Nanobody design against the mannitol-specific PTS EIIB domain

The target is the PTS EIIB type-2 domain of the PTS system mannitol-specific EIICB component from Mycoplasma pneumoniae.

Target sequence: SQVTFVCDAGMGSSTMGAAIFRKELKNQNIEDITVINKAIVDLKDEKVIITISQLYDRVKAKRADATIYTINQFLDKQGYLTIIEKIKNEKN

Starting nanobody (VHH), numbered sequentially along the chain: QVQLQESGGGLVQAGGSLRLSCTTSGFTSSNYVMSWFRQAPGEEREFVGAISVEDDVIDYADSVKGRFTISRDNAKNTFYLQMNSLKTEDTAVYYCAKNTVTLSYTNPGLVAYWGQGTQVTVSS

Structure prediction before any mutation:
């Protein structure tokens, strides 16, 4: 499955957020989730998205049918742990 | 108070190497991003690379990937920028910067704290 980190142009923090998320997936031995980054303008058919709260409305406007998780900042490790648990539970 | 001090700049021939240091003090947050920026004469400050302190996640500008390496020494409160295979276009004043955890680390307008800068000059 795929999780897409979404930022606005000129906000590089999503790259670091995606890397933190990948590190937590590795720490939990989760190997079936691919993590990618995209800018809002490049969104097309993504199903599962992580972004920051201030970008939520813009992401929702582009991807109304996606599951969108929000965090307060891209360095929010505890938020990522919570999201990982939600994703694990939904795969059941 | 937060203080950032760069050192290690100088004159180097193209193809050469330099190692910059950024010594930090006064930081109270346990999770933040330290960034390196550079500014060539007549240009805006340009992102070079960044490291998240708690997770040791590193990001580089495309122009320096494979040539520059960021690292840190927690015992010395020091961050490093190892610059290899230097080119004349790497000539600039190099700054270390602390960003807040809530903002983009690549935008110089969102930097909370800057060092004073250290000059790197790469001659052909």
């Amino acid at each position: 499955s795929q999780v897409t980190f979404v930022c606005d142009a000129g906000m590089g923090s999503s790259t670091m957020g995606a890397a933190i998320f990948r590190k937590e997936l590795k720490n939990q031995n989760i190997e079936d989730i691919t993590v990618i980054n995209k800018a809002i303008v490049d969104l097309k058919d993504e199903k599962v998205i992580i972004t920051i709260s201030q970008l939520y409305d813009r992401v929702k406007a582009k991807r109304a049918d996606a599951t969108i998780y929000t965090i307060n900042q891209f360095l929010d490790k505890q938020g990522y742990l919570t999201i990982i648990e939600k994703i694990k539970n939904e795969k059941n | 108070q937060v203080q950032l001090q760069e050192s290690g700049g100088g004159l180097v021939q193209a193809g050469g190497s330099l190692r910059l240091s950024c010594t930090t003090s006064g930081f109270t947050s346990s999770n933040y991003v330290m960034s390196w920026f550079r500014q060539a004469p007549g240009e805006e400050r340009e992102f070079v690379g960044a490291i998240s302190v708690e997770d040791d996640v590193i990001d580089y500008a495309d122009s320096v990937k494979g040539r520059f390496t960021i690292s840190r020494d927690n015992a010395k409160n020091t961050f490093y920028l190892q610059m290899n295979s230097l080119k004349t276009e790497d000539t600039a004043v190099y700054y270390c910067a602390k960003n807040t955890v809530t903002l983009s680390y690549t935008n110089p307008g969102l930097v909370a704290y800057w060092g004073q800068g250290t000059q790197v000059t790469v001659s052909s």

All structures and binding effects here are computed predictions that experiments would have to confirm.

1. Our model suggests that S52D/L103G/T106S leaves recognition of the target as poor as before. Neither this variant nor the starting design can be placed reliably on the target, so there are no contacts to compare for the new CDR2 acid or the smaller CDR3 residues. The starting design remains the baseline.

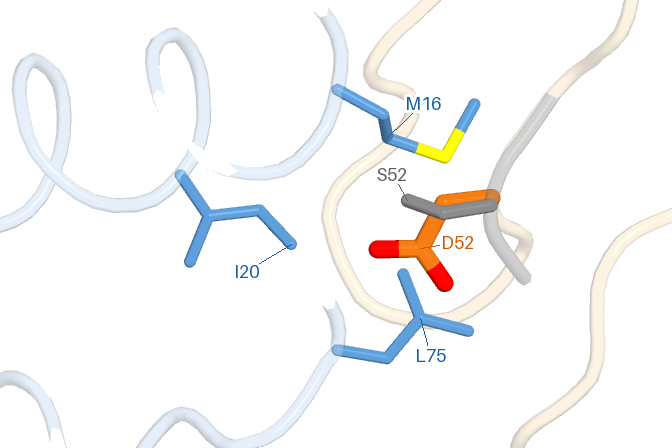
S52D with target M16, I20 and L75; close-ups show the old side chain in gray, the new one in orange and target residues in blue. Dashes in these pictures mark polar contacts in a single prediction; only those that persist from model to model count as bonds in the text.

2. The binder with T102S/N107R/P108A is predicted to be as poor a hit as the baseline. These CDR3 edits remove a methyl group, add a positive charge and release a proline's backbone constraint, but no defined interface emerges. None is kept.

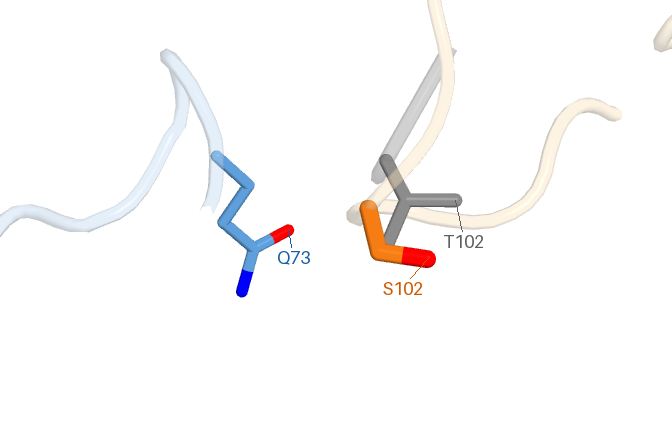
T102S with target Q73.

3. The computed outcome of S52Y/D55E/T106W is a more stable complex, now with a defined pose. Binder Y52 lies against target M16, I20 and L75, a nonpolar patch suited to an aromatic ring. Binder E55 rests on target I20 and K77, forms salt bridges with K23 and K77, and hydrogen-bonds to K23 through its backbone, despite the nearby negative charge of target E24. Binder W106 covers target G12. Added nonpolar surface and glutamate's longer reach may both help, though their shares cannot be separated. This variant becomes the baseline.

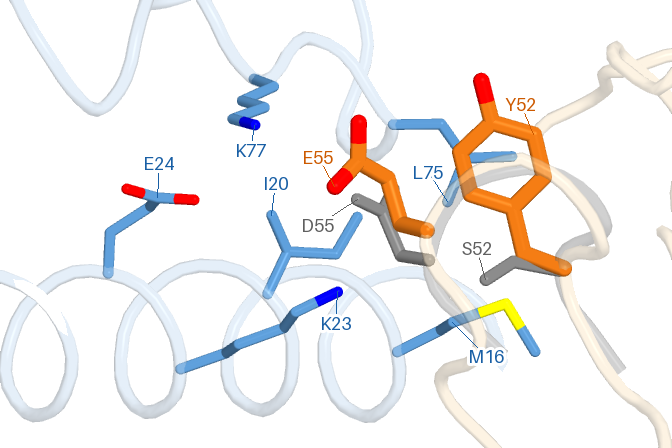
D55E and S52Y with target M16, I20, K23, E24, L75 and K77.

4. For E55L/L103G/P108A, the predicted consequence for complex formation is a slight loss. The pose becomes uncertain, so only the old contacts offer clues. Leucine cannot replace the salt bridges from binder E55 to target K23 and K77, and glycine lacks the side chain that binder L103 lays against target Q73 and F74. The baseline stays.

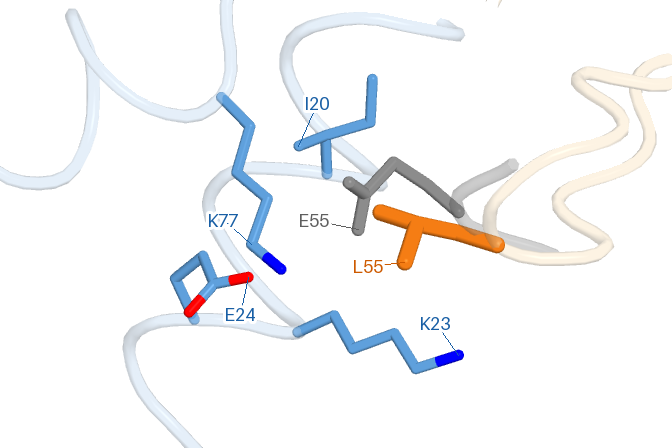
E55L with target I20, K23, E24 and K77.

5. N99G/L103S/S104I likely leaves complex formation about the same. Binder position 103 gives up its contacts with target S13, Q73 and F74, position 104 grazes target M11 instead of S13, and position 99 stays off the interface. Binder Y105 trades its packing against target S13 for a hydrogen bond to that residue's backbone, which may offset the losses. The edits are not kept.

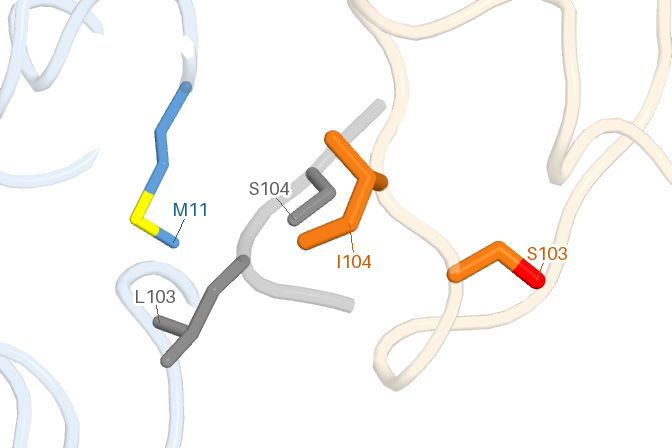
L103S and S104I with target M11, the old binder overlaid on the new pose.

6. According to the structural model, I58T/V101P/L103N increases binding to the target. Binder N103 keeps the backbone hydrogen bond to target S13, sits against target I52 and Q73, and adds a hydrogen bond to the backbone of target F74, which a leucine side chain cannot make. Binder P101 meets target L75 as valine did and may stiffen CDR3. Binder T58 still only brushes target M16, and binder W106 leaves target G12. The new hydrogen bond is a plausible contributor, but no edit is tested alone. All three enter the baseline.

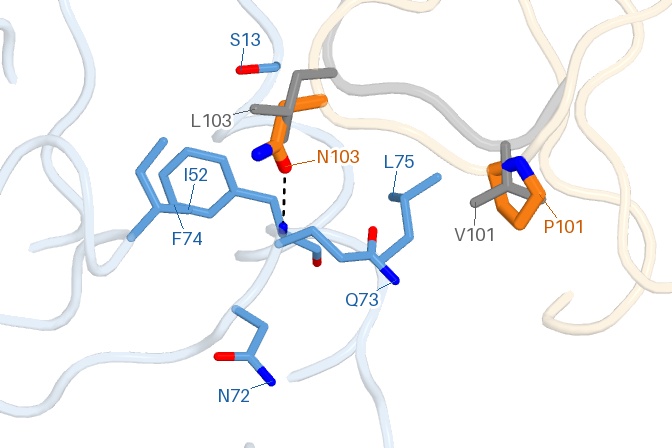
L103N and V101P with target S13, I52, Q73, F74 and L75.

7. Our model suggests that E55Y/T102S/N103Q probably hinders recognition of the target. Binder Y55 hydrogen-bonds to target E24 and lies along K23 and K77, but cannot form salt bridges with them, although binder E54 picks one up with K77. Binder Q103 retains the bond to target F74 and loses target S13 and I52, while binder S102 changes little. Binder V57, D59 and Y105 also lose contacts, so the losses seem to outweigh the gains. The baseline stays.

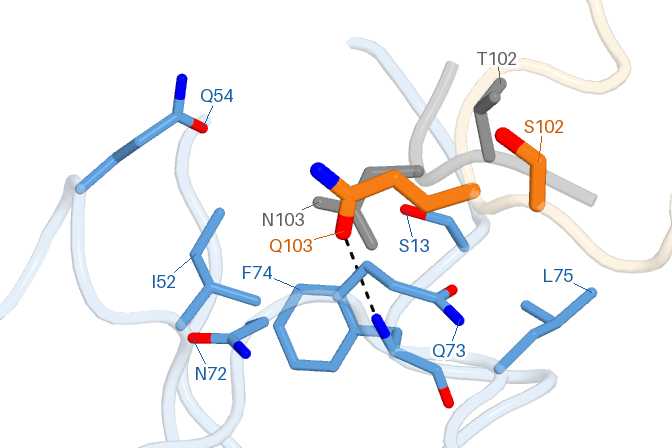
N103Q and T102S with target S13, I52, Q73, F74 and L75.

8. The binder with Y52I/P101W/W106F is predicted to be a far weaker hit than the baseline, and it has no dependable pose. In the baseline, binder Y52 spans target M16, I20 and L75, binder P101 meets L75, and binder W106 meets target M11. Removing the ring at 52 while adding bulk at 101 may spoil the fit around target L75, and the smaller ring at 106 could also contribute. The edits are dropped.

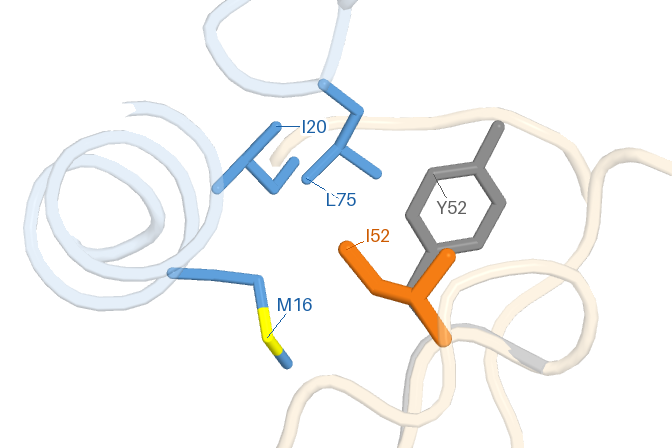
Binder edit Y52I with target M16, I20 and L75.

9. The modelled outcome of E54K/E55Y/P108A is a slightly less stable complex. Binder Y55 stays against target I20 and K77, but the salt bridges are gone, and neither binder K54 nor A108 engages the target. Binder N103 and Y105 lose contacts too. New contacts from binder D56 and V57 to target K23, and from binder D59 to target S13, may soften the loss. The baseline is unchanged.

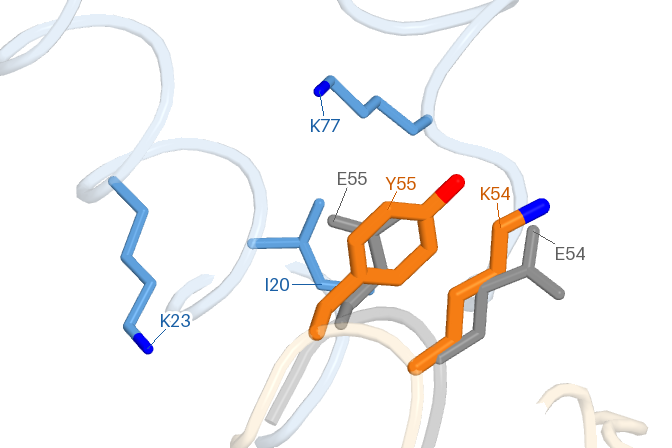
E55Y and E54K with target I20, K23 and K77.

10. For A50Y/T102I/W106N, the computed effect on complex formation is a large loss. The binder can no longer be positioned with confidence. Binder A50 just reaches target M16 in the baseline, so a tyrosine there may crowd the interface, and asparagine lacks the broad nonpolar face that binder W106 offers target M11. Binder T102 has only faint contacts, but its replacement cannot be ruled out as a cause. Nothing carries forward.

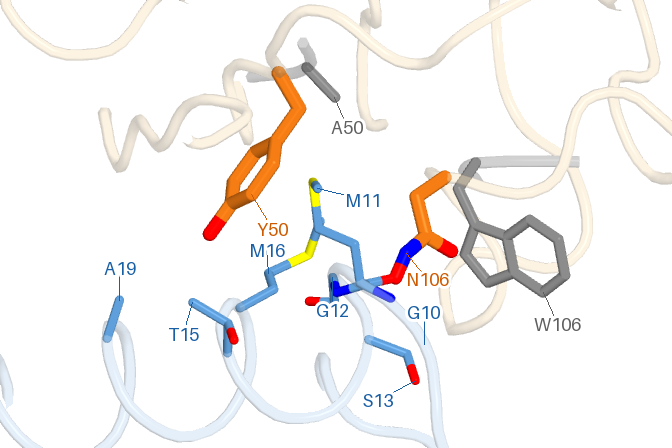
W106N and A50Y with target G10, M11, G12, S13, T15, M16 and A19.

11. V33Y/I51A/N103W is expected to disfavor complex formation. Binder Y33, in CDR1, gains packing against target M16 and L75, while binder A51 remains marginal. Binder W103 lies on target G10, M11 and S13, with backbone hydrogen bonds to G12 and S13, but gives up target I52, Q73 and F74. Binder Y52 also loses target I20, binder E55 its salt bridge to target K77, and binder P101 its hold on target L75. The added contacts apparently do not repay those displaced, and the baseline stays.

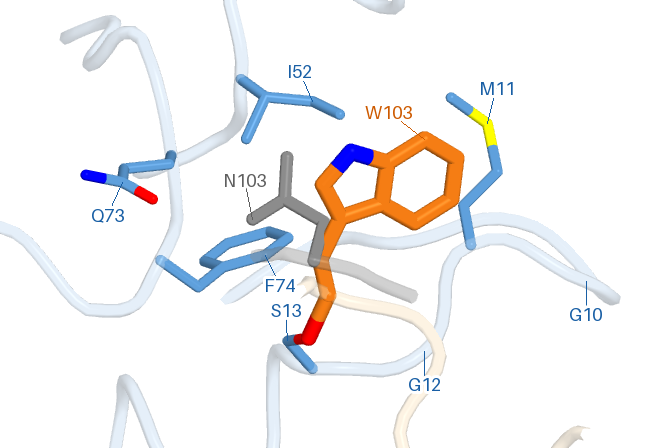
N103W with target G10, M11, G12, S13, I52, Q73 and F74.

12. According to the structural model, E55Y/N99M/G109E decreases binding to the target. Binder Y55 gains a hydrogen bond to target E24 at the cost of the salt bridges with K23 and K77. Nearby, binder Y52, V57 and D59 lose target M16, I20 and T15, respectively. Binder positions 99 and 109 make no lasting contact before or after, which points toward position 55, although indirect effects remain possible. The variant is not kept.

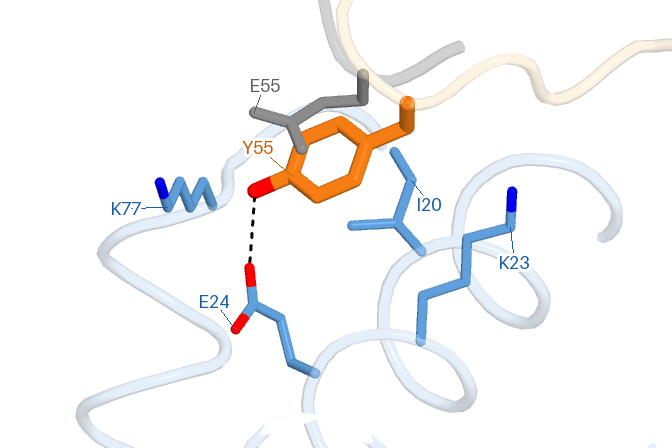
E55Y with target I20, K23, E24 and K77.

13. Our model suggests that T58L/D59T/Y105N hinders recognition of the target. Binder Y105 lies against target S13 and M16 and hydrogen-bonds to the G12 backbone, whereas its asparagine replacement does none of this. Binder T59 preserves the contacts with target T15 and M16, and binder L58 only skims target A19. The pose moves, bringing binder W106 onto target C7, D8 and G10 while binder E55 and N103 lose packing. The missing ring at 105 is a plausible cause. The baseline stays.

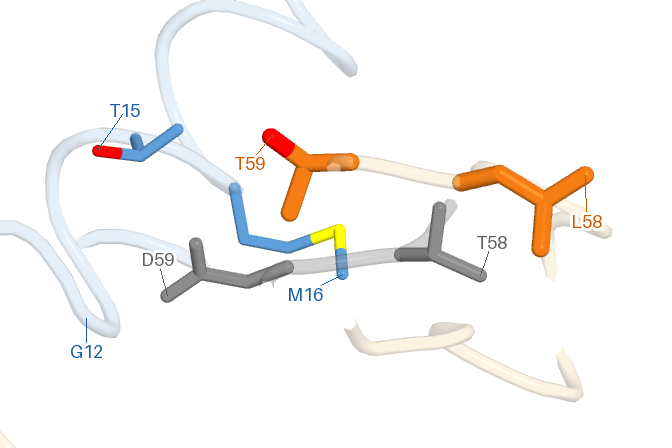
D59T and T58L with target G12, T15 and M16.

14. The binder with I51F/P101L/W106M is predicted to be a weaker hit than the baseline. Binder L101 makes only glancing contact with target Q73 and L75, binder M106 meets target G12 instead of M11, and binder F51 gains nothing from its ring. Binder V57 loses target I20, and binder N103 loses target I52 and Q73. Replacing the rigid proline and tryptophan with flexible residues may loosen CDR3. The edits are dropped.

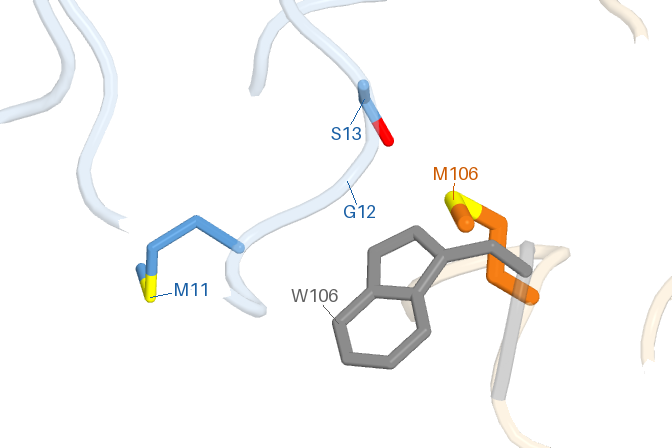
W106M with target M11, G12 and S13.

15. The computed outcome of Y52N/E55D/W106R is a much less stable complex, with no trustworthy pose. Polar side chains replace the aromatics that cover target M16, I20, L75 and M11. Aspartate keeps the charge at binder position 55 but is shorter, and may reach target K23 and K77 less well. The result is consistent with variant 3, which changes the same positions, and again their roles cannot be separated. The baseline stays.

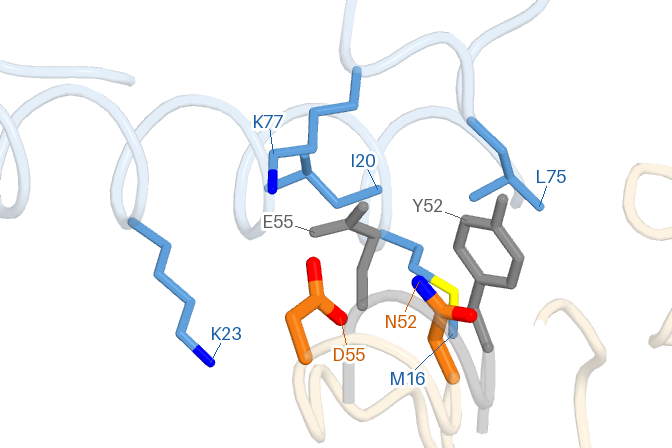
E55D and Y52N with target M16, I20, K23, L75 and K77.

16. For N99M/T102S/P108A, the predicted consequence for complex formation is a gain. The edited residues' own contacts do not explain it: binder M99 and A108 stay off the target, and binder S102 only brushes target Q73. The pose changes, however. Binder S104 settles against target M11 and pairs its backbone with those of target G12 and S13, while binder N103 releases target I52, Q73 and F74. The edits may act by reshaping CDR3. Each appears earlier in a variant that is not kept, so its effect may depend on, or be masked by, its partners. This variant becomes the baseline.

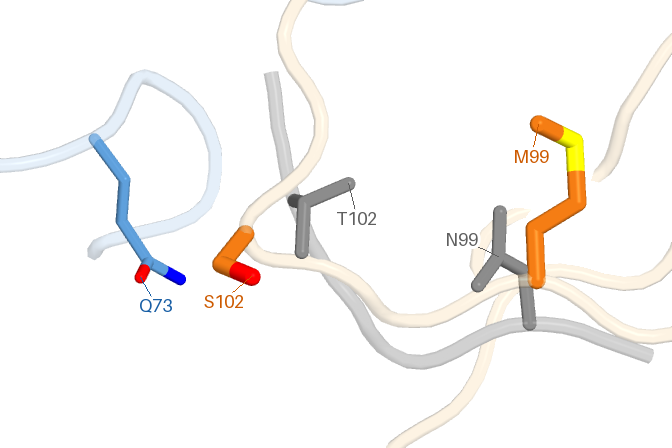
T102S and N99M with target Q73.

17. V57Y/S102N/Y105I is expected to strongly disfavor complex formation, and the pose is no longer well defined. In the baseline, binder V57 nestles among target M16, A19 and I20, where tyrosine may be too large. Binder Y105 lies on target G10 and M11, a surface that may suit a flat ring better than branched isoleucine. Binder S102 has little contact but could influence loop shape. The edits are not kept.

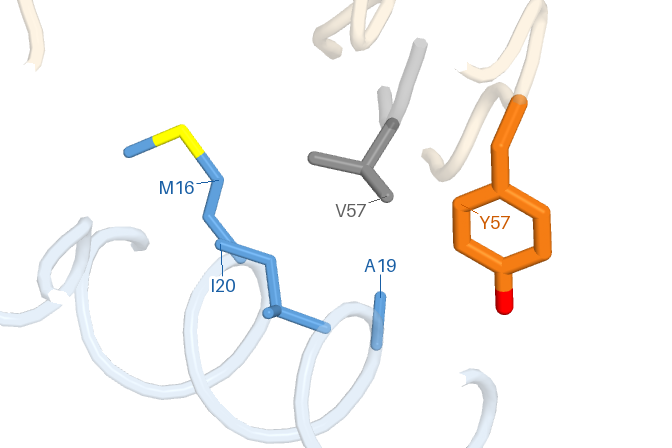
V57Y with target M16, A19 and I20.

The best design is variant 16, which carries S52Y/D55E/I58T/N99M/V101P/T102S/L103N/T106W/P108A. It is predicted to bind far better than the starting design, with moderate confidence in the modelled interface.

Final sequence: QVQLQESGGGLVQAGGSLRLSCTTSGFTSSNYVMSWFRQAPGEEREFVGAIYVEEDVTDYADSVKGRFTISRDNAKNTFYLQMNSLKTEDTAVYYCAKMTPSNSYWNAGLVAYWGQGTQVTVSS

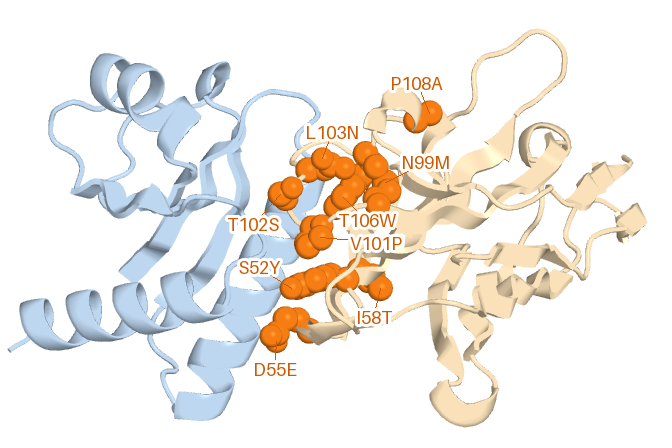
The whole final complex, with the target in pale blue, the binder in pale orange and side chains that differ from the start as orange spheres.

The predictions favor a binder that covers the target's nonpolar M16, A19, I20 and L75 patch with an aromatic residue at 52, a compact hydrophobic one at 57 and proline at 101, while binder D59 rests on target T15 and M16. At binder position 55 they favor glutamate, which in the final design forms a salt bridge with target K23 and lies against I20 and K77. The target's G10 to S13 stretch is held by CDR3, through backbone hydrogen bonds from binder S104 and the aromatic rings of binder Y105 and W106. Binder positions 99, 102 and 108 seem to matter through loop shape.

The predictions argue against removing the binder's aromatics at 52, 105 or 106, replacing E55 with a neutral or shorter side chain, and placing bulky rings at 50, 57, 101 or 103. Every variant combines several edits, so each of these preferences is an inference.